Designing a minibinder against Death on curing protein

The target is Death on curing protein, from Pseudomonadota: MTGVAMKNWRWVEPAVIYAVHDRQLSEHGGSEGIRNADGIERALACPRNLAASGAPDASDLAAAYAFGLAKNHGFMDGNKRTAWIAARLFLADNGYRLRFQPVDAIQLMEGVAGGVIGEDELARWFRDRLVEA

The starting binder is: NILEELVEEFRRLFKKYIKNGNKDEDEMRREFFDVFVTLFFRYTDDGSDDDDDSWDEWSDWFIDLYRDFRKLFRAFLEELKSR

Structure prediction before any mutation:
């Protein structure tokens, strides 16, 4: 299968990410605005930039989504949910699902948001639990 | 249920864009996905304080529904362009 070009990734629709983020801000009373949109745009560029400059697999790209969105410290609690959703949407659009226990995913995303878990470790966590759908 | 409401909202938006001659695909895409996320959150999340476990469940259901919604939206785009 020499035709497997990793440049054929299906990217998450940005409108979904913006809507999920705006919903989280509205419910938790966080500040809305241009700063948050800029942060989301920069985070959404990360996986595309990684694909353009290297040879990432699906787990690397999902981690780039989740890590970039979770590191946006200007957001309220919704950052973890948004980051998790983006990674899972990306994986699902590209034919993958994750097998995991809910409490492990919560602890994972808390560790990412708290700076304890880096992007490479997040990618390995995804890779260890990746199932073709 | 939520699928019936999604279809109703899609039909409303489709009629709007047919009437207006559909000038901006990006704005149409954004409006359709805004409706989807808004309806989904109204169905699943209304201020529960004990959501830690539910956002995992919420994520699975959201992802499955999002994929169905994308297929529906693509079908609407194709039908709109054929007119």
């Amino acid at each position: 299968m020499t035709g497997v070009a990793m440049k054929n990734w299906r990217w998450v629709e940005p409108a979904v990410i913006y809507a999920v983020h705006d919903r989280q801000l509205s419910e938790h009373g966080g500040s809305e605005g241009i700063r948050n949109a800029d942060g989301i745009e920069r985070a959404l560029a990360c996986p595309r930039n990684l694909a353009a400059s290297g040879a990432p697999d699906a787990s690397d790209l999902a981690a780039a989504y989740a890590f970039g969105l979770a590191k946006n410290h200007g957001f309220m609690d919704g950052n973890k949910r948004t980051a998790w959703i983006a990674a899972r949407l990306f994986l699902a659009d590209n034919g993958y699902r994750l097998r995991f226990q809910p409490v492990d995913a919560i602890q994972l995303m808390e560790g990412v948001a708290g700076g304890v878990i880096g992007e490479d470790e997040l990618a390995r966590w995804f890779r260890d639990r990746l199932v073709e759908a | 249920n939520i699928l019936e409401e999604l279809v109703e909202e899609f039909r409303r938006l489709f009629k709007k864009y047919i009437k207006n001659g559909n000038k901006d695909e990006d704005e149409m895409r954004r409006e359709f996905f805004d409706v989807f996320v808004t309806l989904f959150f109204r169905y699943t999340d209304d201020g529960s304080d004990d959501d830690d476990d539910s956002w995992d469940e919420w994520s699975d259901w959201f992802i499955d529904l999002y994929r169905d919604f994308r297929k529906l939206f693509r079908a609407f785009l194709e039908e709109l362009k054929s007119r």

All structures and binding outcomes here are computed predictions, and none comes from an experiment.

1. Problem: Three binder swaps come together: phenylalanine 33 to leucine in helix 2, and arginine 67 to tyrosine and arginine 74 to phenylalanine in helix 3. On the target, Phe33 rests against Glu13 and Val16, Arg67 meets Ala92 near the similarly charged Arg97, and Arg74 has no steady partner. How does this variant compare with the start? Solution: It is expected to enhance affinity and becomes the reference. Leu33 keeps the same partners, and Phe74 reaches the target's Arg10. Tyr67 lies against the target's Ala92, Arg97 and Ala133 and hydrogen bonds to its Tyr96 backbone. Relief of charge repulsion may help, though no swap can be credited alone.

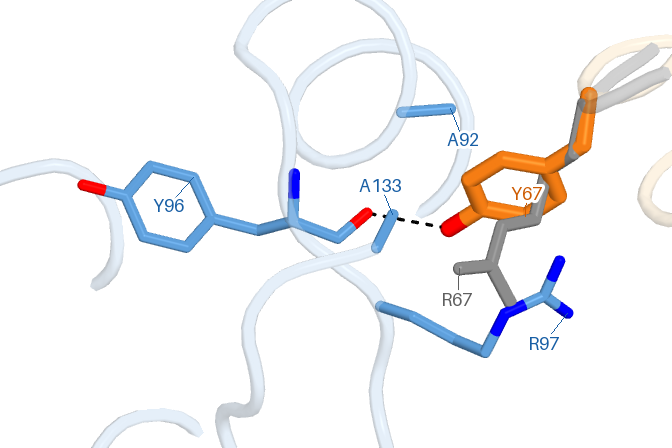
Arginine 67 to tyrosine near the target's Ala92, Tyr96, Arg97 and Ala133, with the old binder overlaid on the new pose, the old side chain gray, the new orange and target residues blue. Throughout, dashed lines are the polar contacts of just the one model drawn; the text counts only contacts that most of the models share.

2. Problem: In binder helix 3, Trp58 covers the target's Val20 and Ile85. What follows from swapping tryptophan 58 to tyrosine? Solution: The variant is inferior by the score, so the reference stays. No reliable binding arrangement emerges. A smaller, more polar ring probably covers this hydrophobic patch less well.

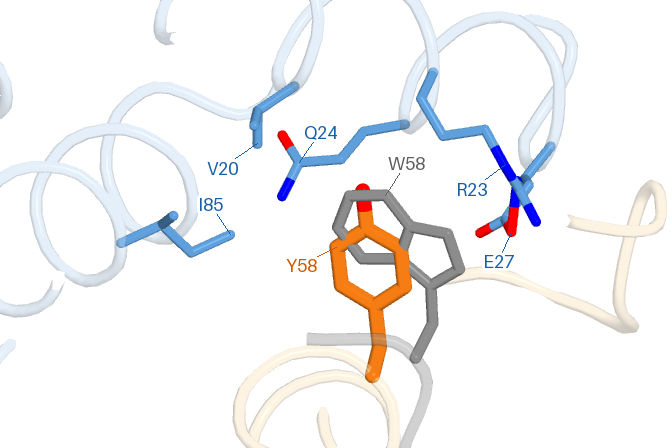
Tryptophan 58 to tyrosine, with the target's Val20, Arg23, Gln24, Glu27 and Ile85.

3. Problem: Binder Arg30, in helix 2, forms a salt bridge with the target's Glu13. In helix 3, Asp56 grazes the target's Ile106 and Phe74 meets its Arg10. What happens with arginine 30 to alanine, aspartate 56 to glutamate and phenylalanine 74 to histidine? Solution: The score is essentially unchanged, and the reference stands. Ala30 and His74 have no steady partners, while the longer Glu56 settles against the target's Pro102 and Ile106. Gains and losses may cancel.

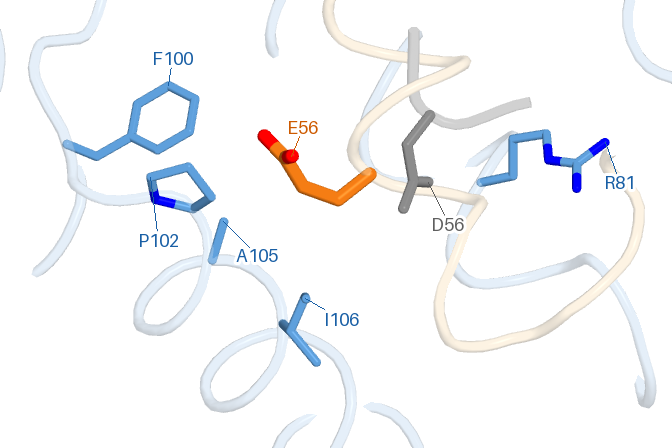
Aspartate 56 to glutamate, with the target's Arg81, Phe100, Pro102, Ala105 and Ile106.

4. Problem: Tyr66, in binder helix 3, sits against the target's Leu89, Ala92 and Asp93, hydrogen bonding to the last. What is the effect of tyrosine 66 to leucine? Solution: The swap is expected to reduce affinity sharply and is dropped. The binder cannot be placed with confidence. Leucine is hydrophobic but lacks both the broad ring and the hydroxyl, and this site likely uses that combination.

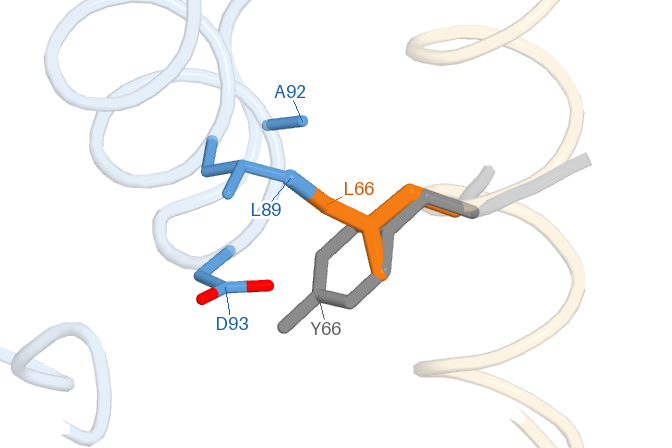
Tyrosine 66 to leucine, with the target's Leu89, Ala92 and Asp93.

5. Problem: Binder Gly47 lies in the loop between helices 2 and 3, with no lasting target contact. What does glycine 47 to proline do? Solution: Superior by the score, this variant becomes the reference. Pro47 has no lasting contact either, so the contacts do not explain the gain. Replacing a flexible glycine may steady the loop.

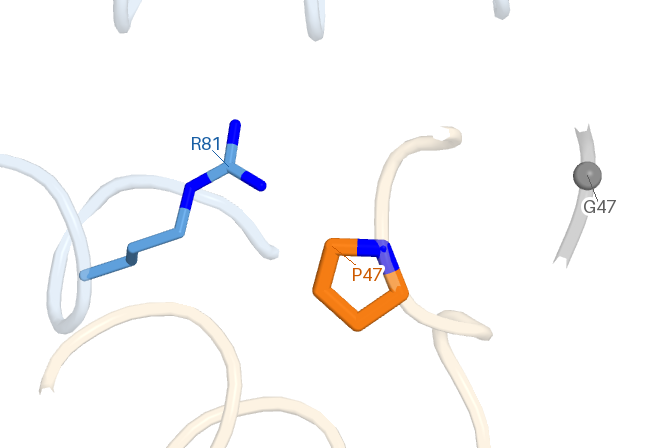
Glycine 47 to proline near the target's Arg81, with the old binder overlaid on the new pose.

6. Problem: Phe41, in binder helix 2, lies over the target's Ala19, Val20 and Arg23. In helix 3, Ile63 meets the target's Arg88 and Leu89, and Tyr66 its Leu89, Ala92 and Asp93. How do phenylalanine 41 to leucine, isoleucine 63 to tryptophan and tyrosine 66 to isoleucine fare together? Solution: They are expected to reduce affinity and are not kept. The binder shifts position. Leu41 retains the target's Ala19 and Val20 and bonds to Arg23 through the backbone, Trp63 adds Ile85, and Ile66 only brushes Leu89. Losing Tyr66 is a plausible cause, given variant 4, but is not isolated here.

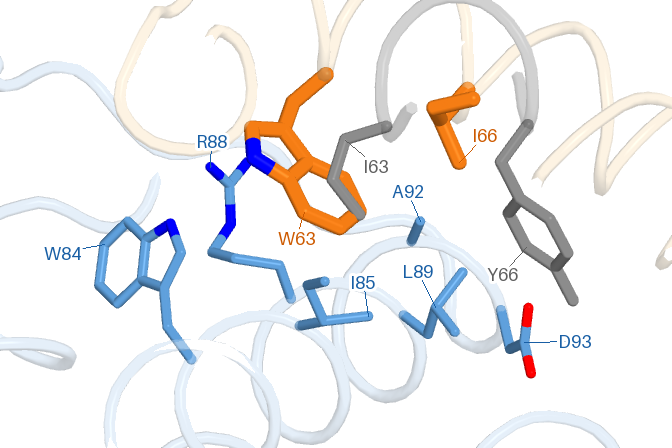
Isoleucine 63 to tryptophan and tyrosine 66 to isoleucine, with the target's Trp84, Ile85, Arg88, Leu89, Ala92 and Asp93.

7. Problem: Besides Phe41 on its patch, the binder has Trp55 in helix 3 against the target's Arg81, Trp84, Ile106 and Met109, and Ser59 lightly touching Arg81, Trp84 and Ile85. What comes of phenylalanine 41 to aspartate, tryptophan 55 to phenylalanine and serine 59 to valine? Solution: The variant is far inferior by the score and is discarded. Asp41 loses steady contact, Phe55 keeps only the target's Arg81, and Val59 meets its Ile85 and Arg88. The lost aromatic packing probably outweighs what valine adds.

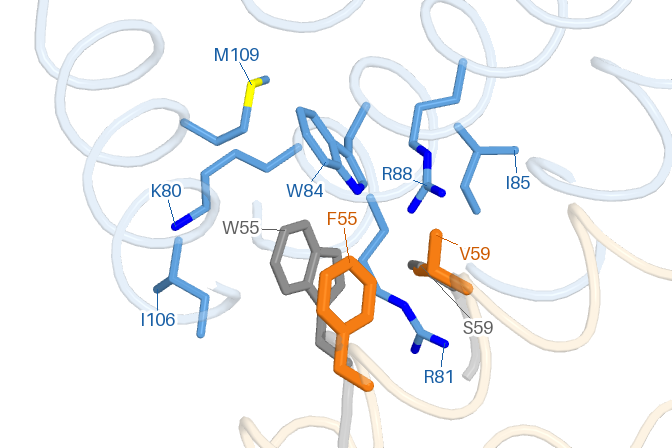
Tryptophan 55 to phenylalanine and serine 59 to valine, with the target's Lys80, Arg81, Trp84, Ile85, Arg88, Ile106 and Met109.

8. Problem: Val37, in binder helix 2, just skims the target's Val16 and Ala19. What results from valine 37 to phenylalanine? Solution: A large reduction in affinity is expected, and the reference holds. The prediction yields no dependable pose. The ring may be too bulky to fit comfortably between the helices, so a light contact need not mean spare room.

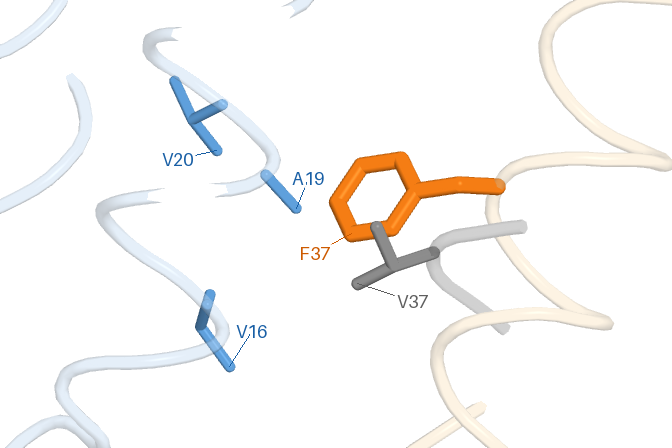
Valine 37 to phenylalanine, with the target's Val16, Ala19 and Val20.

9. Problem: In the current reference, Arg30 of binder helix 2 only grazes the target's Glu13. How does arginine 30 to isoleucine compare? Solution: It is inferior by the score and is set aside. Ile30 makes faint contact with the target's Ala15. The contacts explain little, especially since variant 3 loses this arginine, among other swaps, at no net cost.

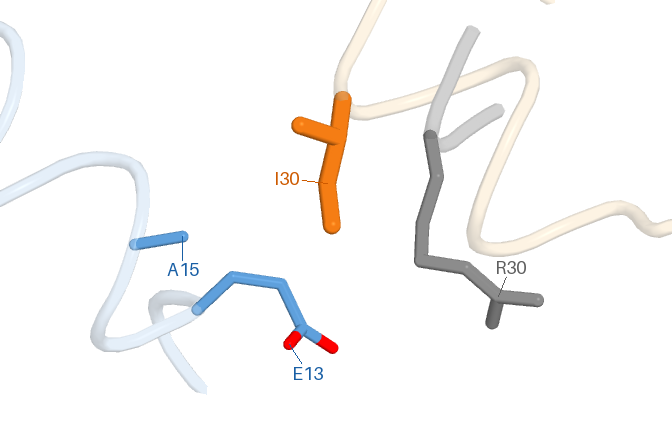
Arginine 30 to isoleucine, with the target's Glu13 and Ala15.

10. Problem: Arg70, in binder helix 3, lies against the target's Ala92 and Asp93, with a hydrogen bond to the Ala92 backbone and a salt bridge to Asp93. What does arginine 70 to alanine bring? Solution: This swap is expected to reduce affinity greatly, so Arg70 stays. Ala70 has no steady partner. A methyl group supplies neither charge nor hydrogen bonds, which likely removes a polar anchor.

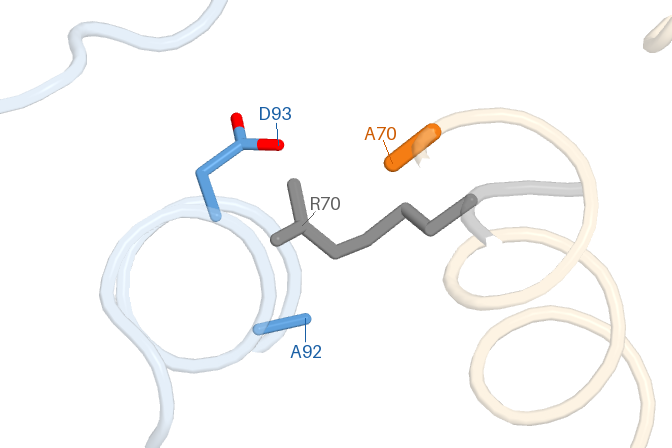
Arginine 70 to alanine, with the target's Ala92 and Asp93.

11. Problem: Pro47, in the binder's loop, has no regular target partner. What happens with proline 47 to glutamate? Solution: The variant is about level with the reference by the score, and proline is retained. Glu47 just brushes the target's Glu27. Proline's ring therefore seems unnecessary, and the gain in variant 5 may come from losing glycine.

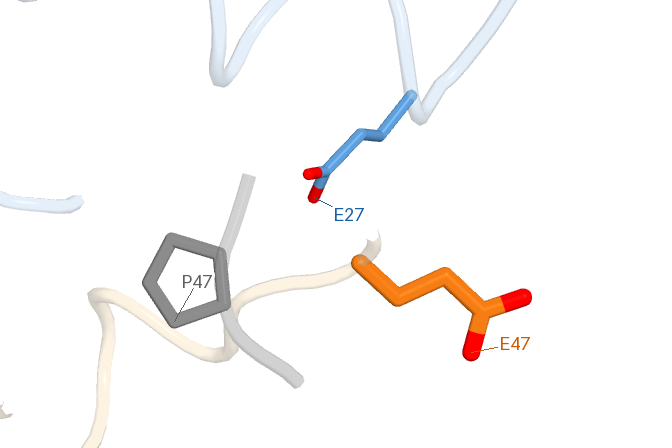
Proline 47 to glutamate near the target's Glu27, with the old binder overlaid on the new pose.

12. Problem: Trp58, in binder helix 3, now contacts the target's Val20, Arg81 and Ile85. What is the result of tryptophan 58 to methionine? Solution: By the score it is far inferior, and the reference is unchanged. No trustworthy pose is found. Together with the tyrosine variant, this suggests that the site needs tryptophan's large, flat surface, beyond hydrophobic character alone.

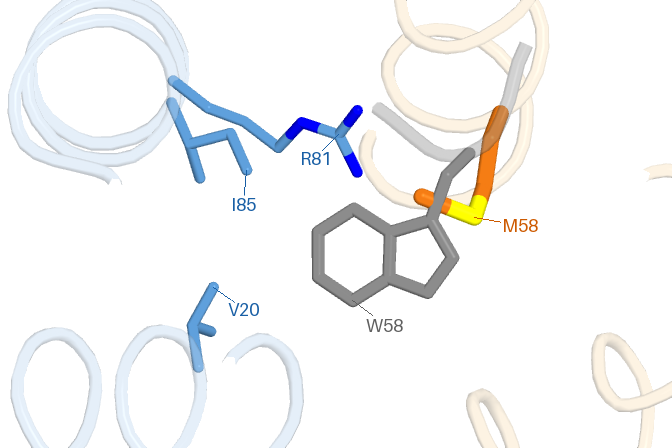
Tryptophan 58 to methionine, with the target's Val20, Arg81 and Ile85.

13. Problem: Along binder helix 2, Arg29 sits near the target's positively charged Arg10, Arg30 grazes its Glu13, and Phe41 covers its Ala19, Val20 and Arg23. How does a variant with arginine 29 to threonine, arginine 30 to isoleucine and phenylalanine 41 to aspartate perform? Solution: It is expected to reduce affinity severely and is rejected. The binder's placement becomes uncertain. Ile30 already scores poorly alone, and Asp41 puts a charge on a largely hydrophobic patch, so both may contribute.

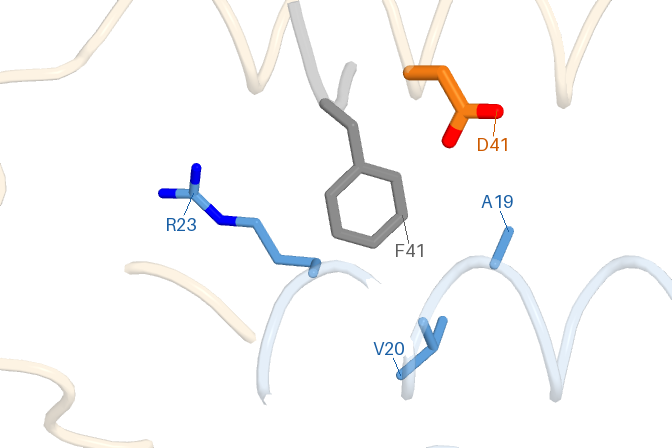
Phenylalanine 41 to aspartate, with the target's Ala19, Val20 and Arg23.

14. Problem: Asp46, in the binder's loop, makes no consistent target contact. What does aspartate 46 to glycine change? Solution: The variant is inferior by the score, so Asp46 remains. Gly46 also stays clear of the target, leaving the contacts silent on the cause. Added loop flexibility is one possibility, in keeping with the results at position 47.

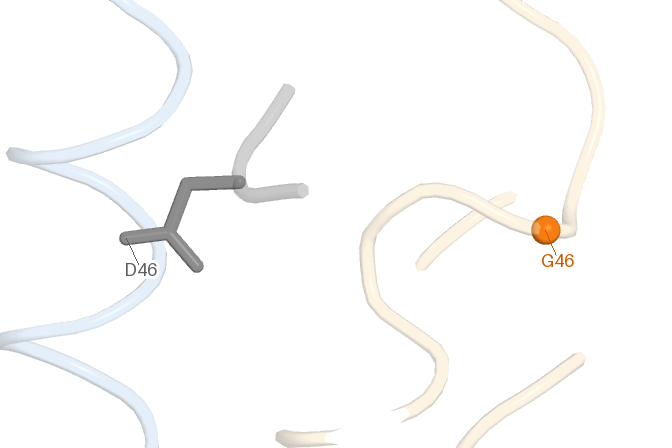
Aspartate 46 to glycine, with the old binder overlaid on the new pose and no target residue close enough to draw.

15. Problem: Binder Arg29, in helix 2, lies near the target's Arg10. In helix 3, Ser59 skims the target's Arg81, Trp84 and Ile85, and Arg70 bonds to its Ala92 and Asp93. What follows from arginine 29 to lysine, serine 59 to asparagine and arginine 70 to lysine? Solution: Together they are expected to reduce affinity markedly, and none is carried forward. No convincing pose results. Lysine may not reproduce the hydrogen bonds of Arg70, or Asn59 may crowd its neighbors, but the effects cannot be separated.

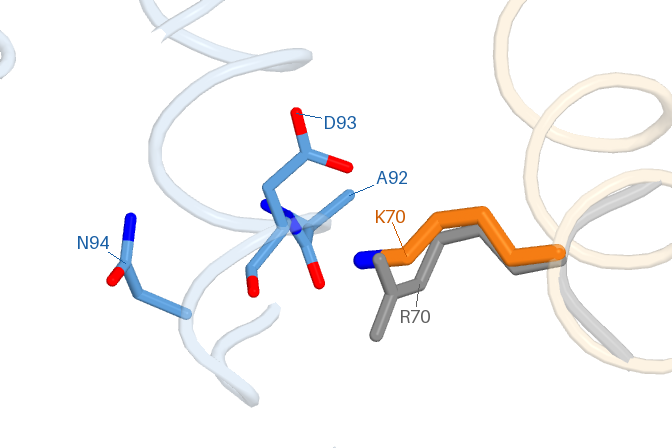
Arginine 70 to lysine near the target's Ala92, Asp93 and Asn94, with the variant overlaid on the earlier design's pose.

16. Problem: Asp56, in binder helix 3, rests against the target's Pro102. What is the effect of aspartate 56 to methionine? Solution: The swap is expected to enhance affinity, making this the new reference. Met56 nestles among the target's Trp84, Phe100, Pro102, Ala105 and Ile106. A long, uncharged side chain likely suits this hydrophobic pocket better than aspartate or glutamate. Elsewhere, binder Asp46 gains a salt bridge to the target's Arg23, while Trp55 loses contact with Ile106.

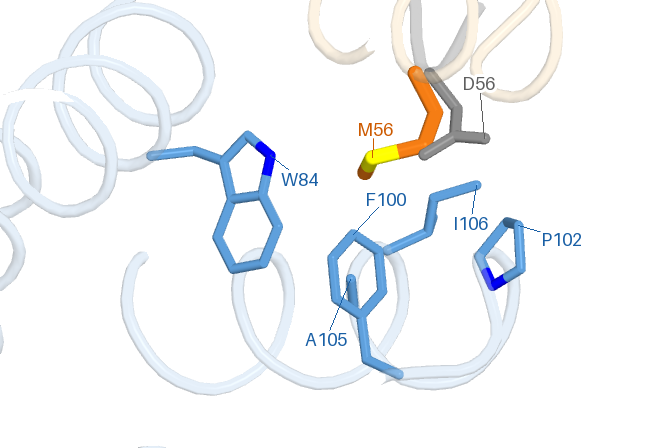
Aspartate 56 to methionine, with the target's Trp84, Phe100, Pro102, Ala105 and Ile106.

17. Problem: With Met56 in place, Val37 of binder helix 2 lightly touches the target's Ala19. How does valine 37 to phenylalanine fare in this setting? Solution: It is inferior by the score, and valine stays. Phe37 does settle against the target's Val16 and Val20, but binder Leu33 loses Glu13, Phe62 loses Val16, and Asp46 loses its salt bridge to Arg23. The ring seems to gain its contacts by disturbing others.

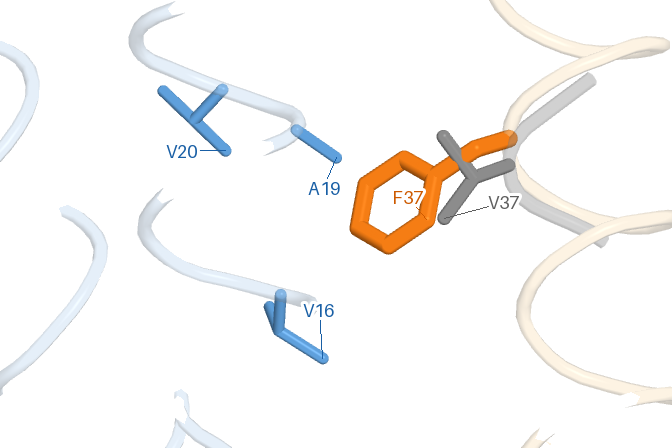
Valine 37 to phenylalanine in the Met56 design, with the target's Val16, Ala19 and Val20.

18. Problem: In binder helix 3, Asp60 forms a salt bridge with the target's Arg88, Ile63 lies against its Arg88 and Leu89, and Phe74 meets its Arg10. What comes of aspartate 60 to methionine, isoleucine 63 to arginine and phenylalanine 74 to glutamine? Solution: A steep reduction in affinity is expected, so the reference is kept. The binder shifts, Met60 reaches the target's Phe100, and Gln74 has no steady partner. Arg63 keeps the old contacts but brings positive charge beside the target's Arg88. Trading attraction for repulsion there probably contributes, though no swap is isolated.

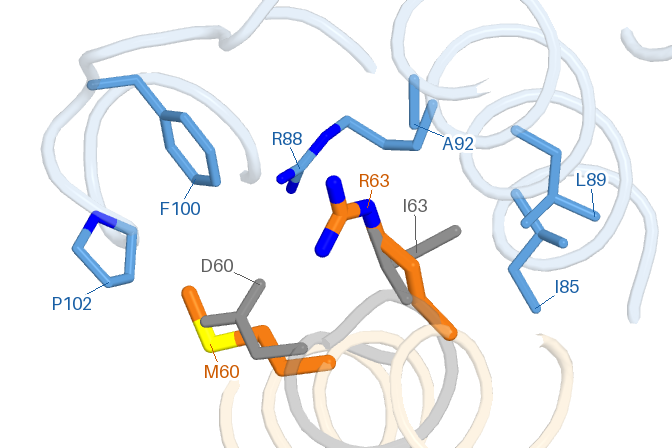
Isoleucine 63 to arginine and aspartate 60 to methionine, with the target's Ile85, Arg88, Leu89, Ala92, Phe100 and Pro102.

The best design overall is variant 16, which carries Leu33, Pro47, Met56, Tyr67 and Phe74. It is far superior to the start by the score, and its interface is predicted with confidence. Its sequence is: NILEELVEEFRRLFKKYIKNGNKDEDEMRREFLDVFVTLFFRYTDDPSDDDDDSWMEWSDWFIDLYYDFRKLFFAFLEELKSR

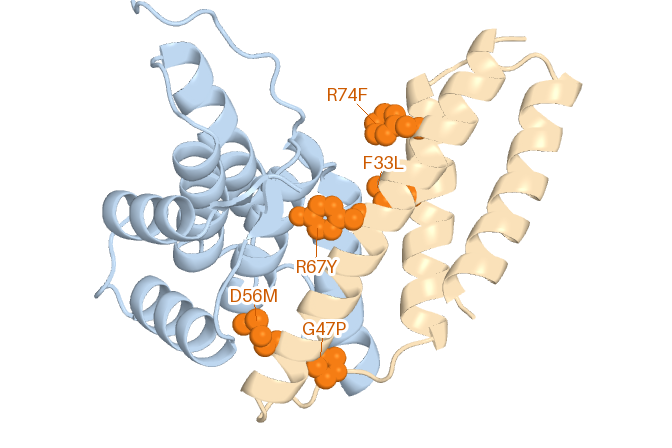
The whole final complex, with the target pale blue, the binder pale orange and the side chains that differ from the start as orange spheres.

Against this target, the predictions favor a hydrophobic face built mainly on binder helix 3. They favor tryptophan at binder position 58 over the target's Val20 and Ile85, methionine at 56 in the pocket around its Trp84 and Phe100, and tyrosine at 66 to combine packing with a hydrogen bond to its Asp93. Binder Phe41 and Trp55 also appear worth keeping, though they are swapped only in combination. Leu33, Phe62 and Ile63 extend this face across the target's Val16 and Leu89.

Around the rim, the predictions favor complementary polar groups, most clearly binder Arg70 against the target's Ala92 and Asp93. Binder Asp46, Asp60 and Asp64 pair with the target's Arg23, Arg88 and Arg97, while Tyr67 and Phe74 offer rings to its Arg97 and Arg10. The predictions disfavor smaller side chains at binder positions 58, 66 and 70, a bulky ring at 37, isoleucine at 30 and glycine at 46 or 47. On less direct evidence, they also disfavor aspartate at 41 and positive charge facing the target's arginines.